# Nanobody substitutions against a Sporosarcina PilZ domain

The nanobody covers a mixed surface on a PilZ domain-containing protein from Sporosarcina: an N-terminal stretch rich in aromatic and basic residues, several strands with a short connecting turn, and an acidic loop leading into a helix. All structures and effects on binding described here come from computation, not experiment.

Target sequence: MRYNRHDYFRYSFEPYIPATFRIQLNNDKKLLSNEGQCEIADISTGGVKFITNLDLPVRSEILTIQLDFTIFEHPFEILGNIVWKKDAEEGYQYGFEFGEDQHADALIIEELKHHARKVKETE

Starting nanobody: EVQLVESGGGLVQPGGSLRLSCAASGFLFSGSAMSWVRQAPGKGLEWVATIDPADGSTRYVDSVKGRFTISRDNAKKSLYLQMNSLRAEDTAVYYCAKHSGLSSDDGLYRRGQGTLVTVSS

In silico complex, binder last:
Amino acid sequence: MRYNRHDYFRYSFEPYIPATFRIQLNNDKKLLSNEGQCEIADISTGGVKFITNLDLPVRSEILTIQLDFTIFEHPFEILGNIVWKKDAEEGYQYGFEFGEDQHADALIIEELKHHARKVKETE
Amino acid sequence: EVQLVESGGGLVQPGGSLRLSCAASGFLFSGSAMSWVRQAPGKGLEWVATIDPADGSTRYVDSVKGRFTISRDNAKKSLYLQMNSLRAEDTAVYYCAKHSGLSSDDGLYRRGQGTLVTVSS
């Protein structure tokens, strides 16, 4: 689409970053499901695309999860919503947007700077 | 729950100025790429400007460079478009647009209802 999209910050991981998630139960932030395993394919300051073999019940209802991962040193624990789901060759892709009150954006940028430097050093 | 409400449109003479505002809620505004898009009467949507949340860099369609300025205020969860040296060709409904940021299929851009800008003598 010639003029409807414009490049903005996003970081694609190679290889993908291991992560875990837990589903929020009964709209209670303290009631979380058992852990599910996933991998983060890319990240921005406001969201994540992740991949898992788990078939999450994403319907017309908003599915809220806590996504846990480390980019460089900081263990992120971010509550947010799965906003789309796609079939993939080996499982499912999910789009995850950070909740309005999850102020992780500045720290994600700092962690990605360190991650990118470390990746370059090991090449 | 994503809400985007545009305001500030109106009737203005060629050479005049307007400032558009967009109030945002329901998402992490400071972490989201934001754009202005517009639709002239009988035409398709045209991308106007984008502001990157990471470094604050801005980009514009050529026809508005030097005349329009996109900006944001994260504390107020607001996006702005300062439009100077307006021309008749700028007549359009202007929409505030939120990008999903990391969706490779770009399935999650949302727009508000728009605000009409009419540039006429």

Numbering is sequential along each chain and follows no antibody scheme. Residues belong to the binder unless marked as the target's. Each trial modifies the baseline, the best design so far.

## Trial 1: His99 to Val, Leu108 to Ile

With His99 to Val and Leu108 to Ile, the complex is predicted to form far less readily. In the starting CDR3, His99 rests against target Tyr8, while Leu108 has no lasting partner. The variant cannot be placed reliably, so lost ring packing is only a possible cause. The starting design remains the baseline.

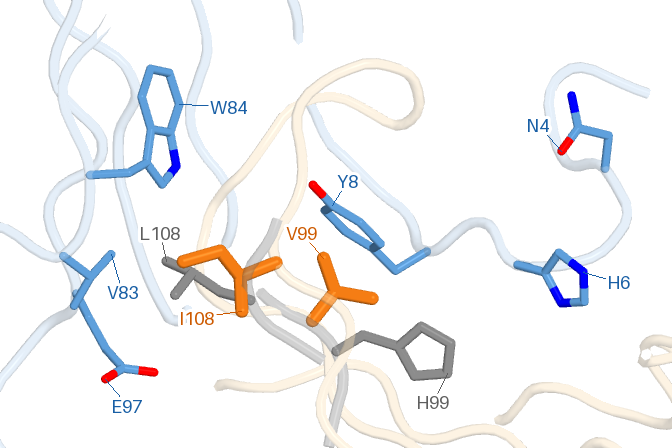
His99 to Val and Leu108 to Ile, with old side chains in gray, new ones in orange, and target residues including Tyr8 and Trp84 in blue. Dashes in these pictures mark polar contacts in a single prediction; only those that persist from model to model count as bonds in the text.

## Trial 2: Gly26 to His, Ala54 to Tyr

The computed verdict on Gly26 to His with Ala54 to Tyr is reduced binding. Gly26 in CDR1 grazes target Glu100, and Ala54 in CDR2 lies against target Phe9. Either new ring might crowd its site, but no dependable pose shows this. Neither is kept.

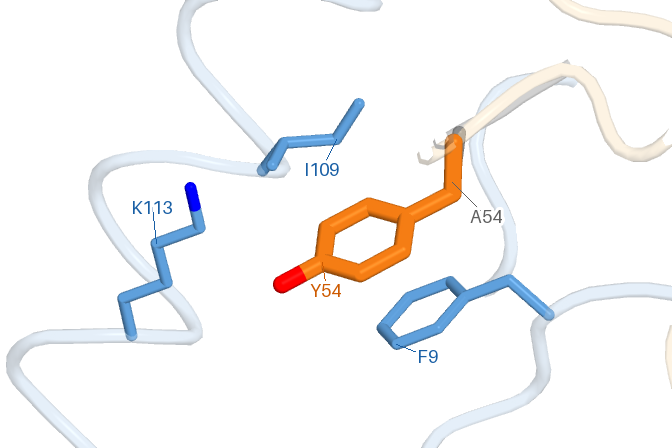
Ala54 to Tyr, with target Phe9, Ile109 and Lys113.

## Trial 3: Ala33 to Leu, Ser104 to Asp

The predicted affinity conferred by Ala33 to Leu and Ser104 to Asp exceeds that of the baseline. In CDR3, Ser104 only brushes target Arg10, whereas the negatively charged Asp forms a salt bridge with it. In CDR1, Leu33 keeps alanine's contact with target Tyr8 using a larger hydrophobic group.

Elsewhere, Lys77 gains packing against target Glu100, while Leu28 leaves target His103 and His99 leaves target Tyr8. Either substitution could account for the gain, and both carry forward.

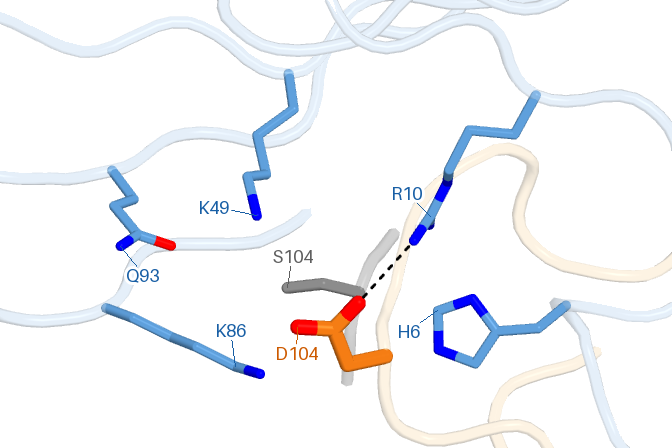
Ser104 to Asp, with target His6, Arg10 and Lys49.

## Trial 4: Asp52 to Glu

Modelling says Asp52 to Glu weakens the interface. In CDR2, Asp52 contacts target Tyr8 and hydrogen-bonds to the backbone of target Phe9. Glu keeps the contact but loses the bond, suggesting that its extra methylene misplaces the carboxylate. Leu102 also trades target Arg10, Asp42 and Ile43 for target Trp84 and Gly95. Asp52 stays.

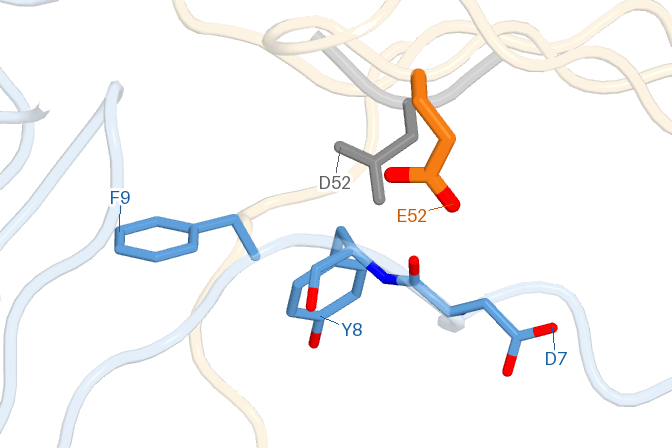
Asp52 to Glu, with target Asp7, Tyr8 and Phe9.

## Trial 5: Leu33 to Asp, Asp106 to Glu

Leu33 to Asp with Asp106 to Glu is predicted to be highly detrimental to binding. In the baseline, Leu33 meets target Tyr8, and Asp106 in CDR3 lies against target Arg5, hydrogen-bonding to its backbone. Charge beside the aromatic ring or a longer acid could disturb these contacts, though the variant's placement is uncertain. Both are dropped.

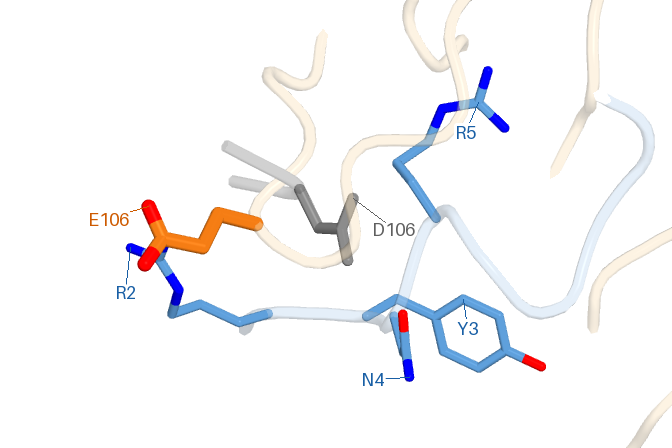
Asp106 to Glu, laid onto the earlier design's pose, with target Arg2, Tyr3 and Arg5.

## Trial 6: Gly31 to Tyr, Asp106 to Ile

There is reason to expect that Gly31 to Tyr with Asp106 to Ile makes binding much weaker. The backbone of Gly31 in CDR1 hydrogen-bonds to target Thr45 and Gly46, a close approach that a ring may obstruct. Ile also lacks the polar group that bonds to target Arg5. No reliable pose emerges, and the baseline stands.

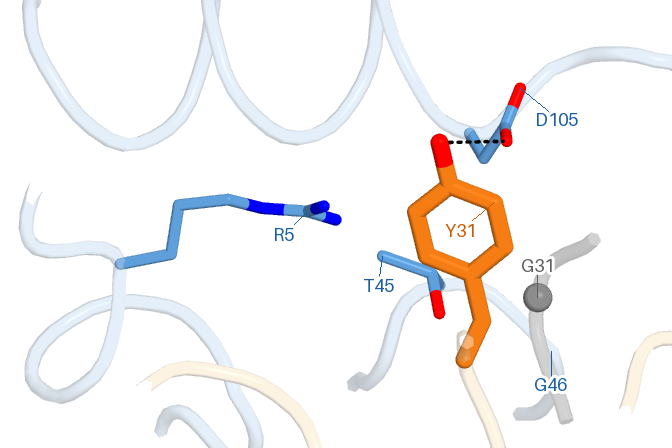
Gly31 to Tyr, with target Thr45, Gly46 and Asp105.

## Trial 7: Ser30 to Gly

If the binder undergoes Ser30 to Gly, its complex is expected to form far less readily. This CDR1 serine hydrogen-bonds to target Asp105. Glycine removes the hydroxyl and frees the backbone, either of which may explain why the variant has no well-defined pose. Ser30 stays.

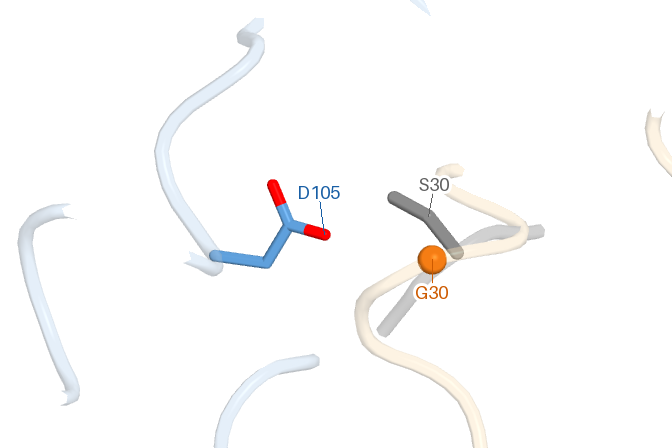
Ser30 to Gly, with target Asp105.

## Trial 8: Leu28 to Lys, Leu33 to Met

The modelled verdict on Leu28 to Lys with Leu33 to Met is sharply reduced binding. Leu28 in CDR1 nestles against target Phe98, Gln102 and Asp105, and Leu33 against target Tyr8. Both replacements are more flexible, and Lys adds charge at a partly hydrophobic site. Without a trustworthy structure, these remain possible causes. Both leucines stay.

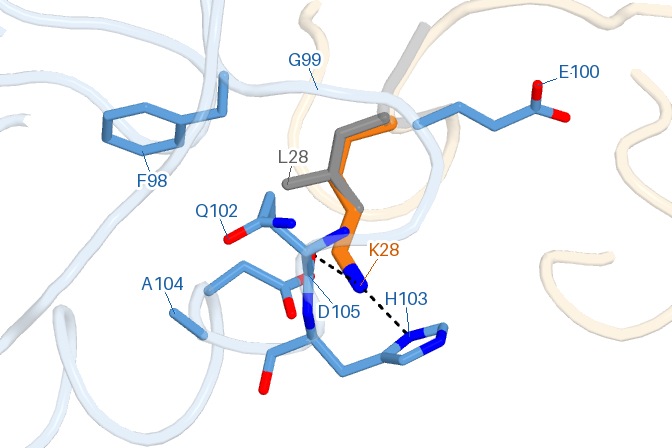
Leu28 to Lys, with target Phe98, Gln102 and Asp105.

## Trial 9: Gly26 to Arg, Lys98 to Arg

The computed affinity with Gly26 to Arg and Lys98 to Arg falls far below the baseline's. The baseline's Gly26 backbone bonds to target Glu100, and Lys98 in CDR3 forms a salt bridge with target Glu97. Arginine's charge suits these acids, so bulk or geometry may be at fault, but the variant's pose is unresolved. Neither is kept.

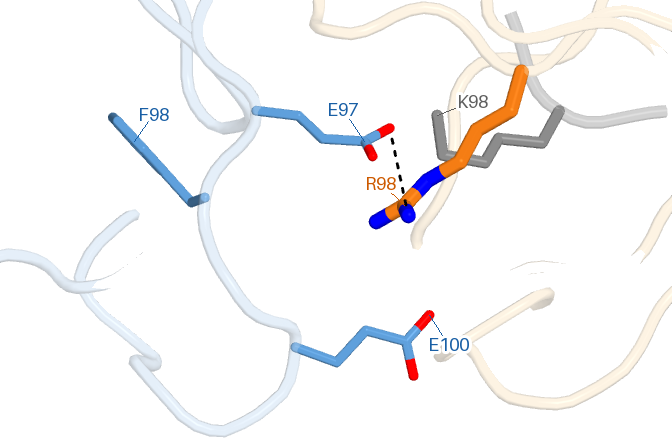
Lys98 to Arg, with target Glu97, Phe98 and Glu100.

## Trial 10: Gly31 to Thr

The model says Gly31 to Thr greatly weakens the interface. Glycine's backbone bonds to target Thr45 and Gly46, while the threonine variant finds no convincing placement. Even a modest branched side chain may be too large here, or may disfavor the required backbone shape. Gly31 stays.

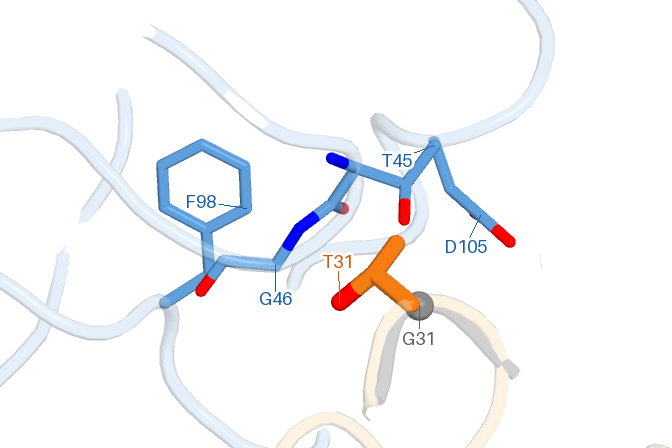
Gly31 to Thr, laid onto the earlier design's pose, with target Thr45 and Gly46.

## Trial 11: Gly101 to Ala, Gly107 to Glu

Gly101 to Ala with Gly107 to Glu, both in CDR3, is predicted to benefit binding. Ala101 keeps glycine's backbone hydrogen bond to target Glu97, adds packing against it, and gains a backbone bond to target Trp84. Gly107 skims target Met1 and Arg2, while Glu107 has no steady partner. The contacts point toward alanine, but the trial does not isolate it. Both join the baseline.

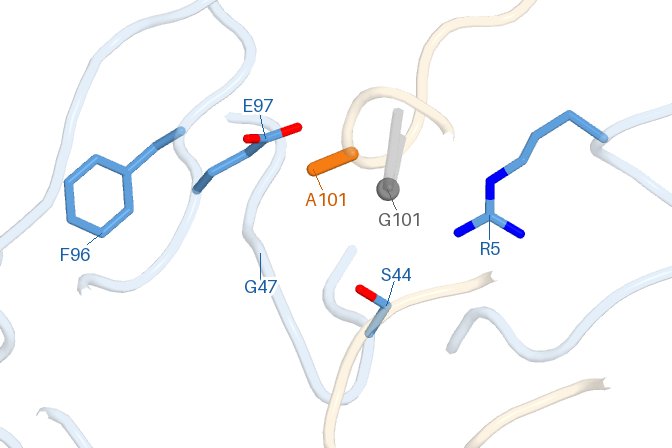
Gly101 to Ala, with target Gly47, Phe96 and Glu97.

## Trial 12: Ser30 to Val, Ser103 to Trp

Ser30 to Val with Ser103 to Trp is expected to make binding weaker. Val30 touches target Asp105 but loses serine's hydrogen bond, and Leu28 moves from target Asp105 to target Glu100. In CDR3, Trp103 retains contact with target Trp84, reaches target Lys86 and makes a backbone bond to target Arg5. Arg59 also gains a salt bridge with target Asp7. The loss at position 30 may outweigh these additions, and neither substitution is kept.

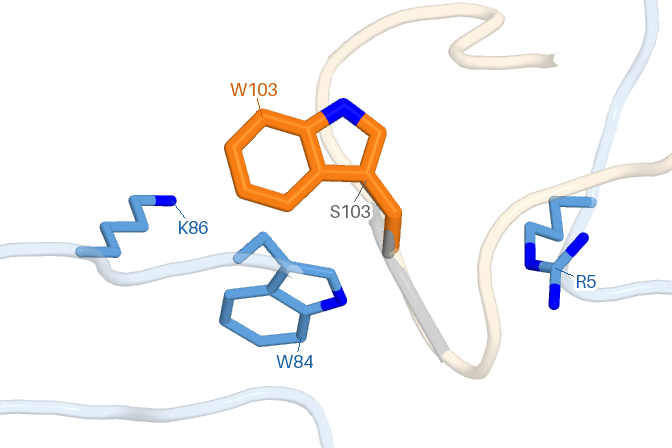
Ser103 to Trp, with target Arg5, Trp84 and Lys86.

## Trial 13: Ser30 to Arg, Gly31 to Tyr

After Ser30 to Arg and Gly31 to Tyr, the complex is predicted to form much less readily. Two bulky residues replace the small pair that hydrogen-bonds to target Asp105, Thr45 and Gly46. Crowding is plausible despite arginine's complementary charge, although no firm pose confirms it. The baseline is unchanged.

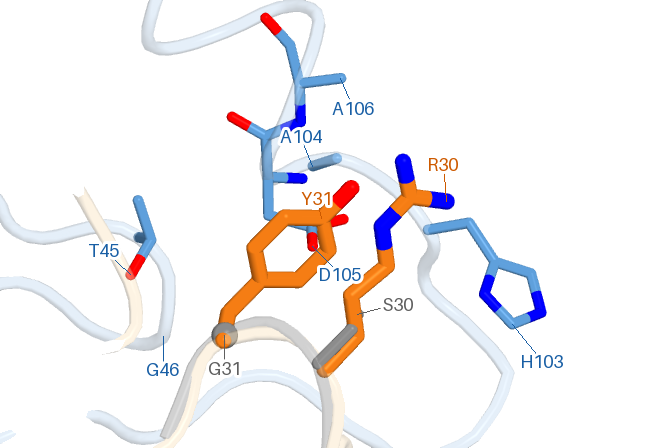
Ser30 to Arg and Gly31 to Tyr, laid onto the earlier design's pose, with target Thr45, Gly46 and Asp105.

## Trial 14: His99 to Phe

The computed verdict on His99 to Phe is essentially unchanged binding. His99 now rests on target Tyr3. Phe preserves that contact and adds target Met1 and Arg5 without evident benefit, suggesting that either flat ring serves. His99 stays.

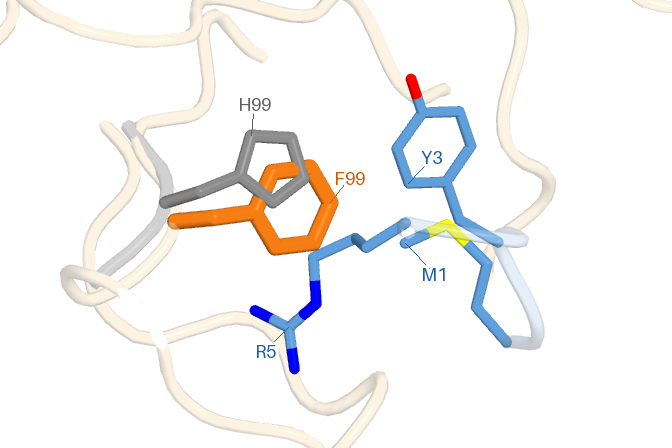
His99 to Phe, with target Met1, Tyr3 and Arg5.

## Trial 15: Leu102 to Tyr

The predicted affinity conferred by Leu102 to Tyr trails that of the baseline. This CDR3 leucine sits among target Arg10, Asp42, Ile43, Ser44, Val48 and Lys49. Tyr additionally reaches target Gly47 and Trp84 and hydrogen-bonds to the backbones of target Ile43 and Ser44. However, the backbone bonds from position 102 to target Arg10 and from Ala101 to target Trp84 disappear, so the larger ring may displace the loop. Leu102 stays.

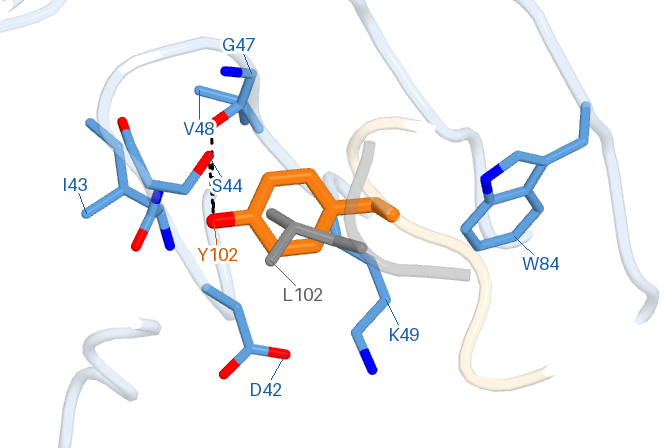
Leu102 to Tyr, with target Ile43, Ser44, Lys49 and Trp84.

## Trial 16: Ser100 to Pro

Modelling says Ser100 to Pro strengthens the interface. The contacts do not explain this: Ser100 in CDR3 only brushes target Arg5, Trp84 and Glu97, and Pro just as lightly meets target Val83, Trp84 and Glu97. Arg59 even loses a hydrogen bond to the backbone of target Asp7. Proline may stiffen the loop in a suitable shape, and it carries forward.

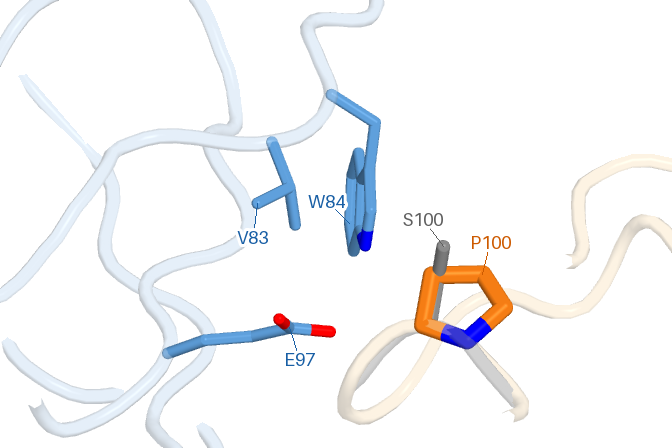
Ser100 to Pro, with target Val83, Trp84 and Glu97.

## Trial 17: Gly31 to Tyr

Gly31 to Tyr alone is predicted to be strongly detrimental to binding. Tyr lies against target Gly46, but glycine's backbone bonds to target Thr45 and Gly46 vanish and the binder shifts. Gly26 loses its bond to target Glu100, and Ser30 its bond to target Asp105. Some new packing appears elsewhere, but the ring seems to push CDR1 out of register. Gly31 stays.

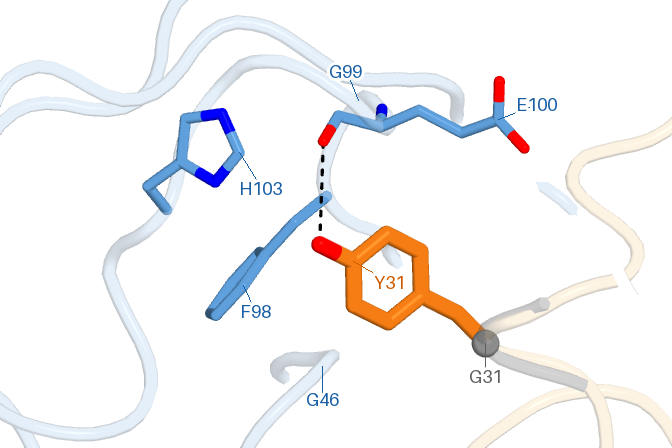
Gly31 to Tyr, with the old binder laid onto the new pose beside target Gly46, Phe98 and Glu100.

## The combined substitutions

The best design carries Ala33 to Leu, Ser100 to Pro, Gly101 to Ala, Ser104 to Asp and Gly107 to Glu. Its interface is modelled with confidence, and its predicted binding is far better than the starting design's.

Final nanobody: EVQLVESGGGLVQPGGSLRLSCAASGFLFSGSLMSWVRQAPGKGLEWVATIDPADGSTRYVDSVKGRFTISRDNAKKSLYLQMNSLRAEDTAVYYCAKHPALSDDDELYRRGQGTLVTVSS

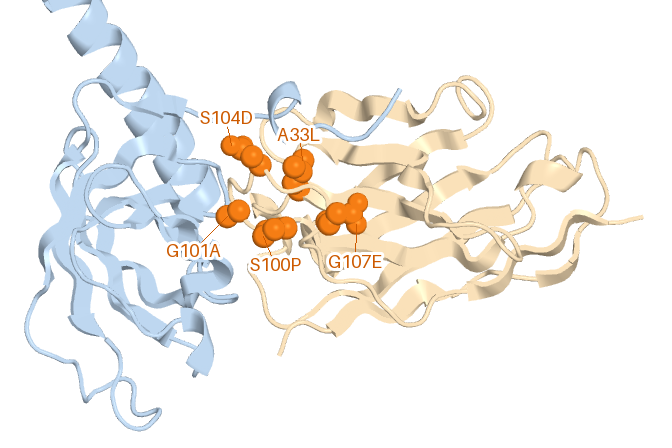
The whole final complex, with the target pale blue, the binder pale orange and side chains that differ from the start as orange spheres.

## What this target wants

In CDR1, the predictions favor Ser30 for its hydrogen bond to target Asp105 and Gly31 for a close backbone approach to target Thr45 and Gly46. Hydrophobic Leu28 and Leu33 flank them, covering target Phe98 and Tyr8 respectively. In CDR2, they favor the short acid Asp52 against the backbone of target Phe9.

In CDR3, the favored arrangement pairs Lys98 with target Glu97 and Asp104 with target Arg10. Between these salt bridges lie His or Phe at 99, a constrained Pro100, a small Ala101 and an aliphatic Leu102. Support for Leu28, Leu33, Lys98, Ala101 and Asp104 comes only from paired substitutions, so their individual worth is less certain.

The predictions argue against adding bulk at 31, removing the hydroxyl at 30, lengthening the acid at 52 or placing tyrosine at 102. On this surface, extra contacts from a larger side chain appear to be a poor trade when existing hydrogen bonds are lost.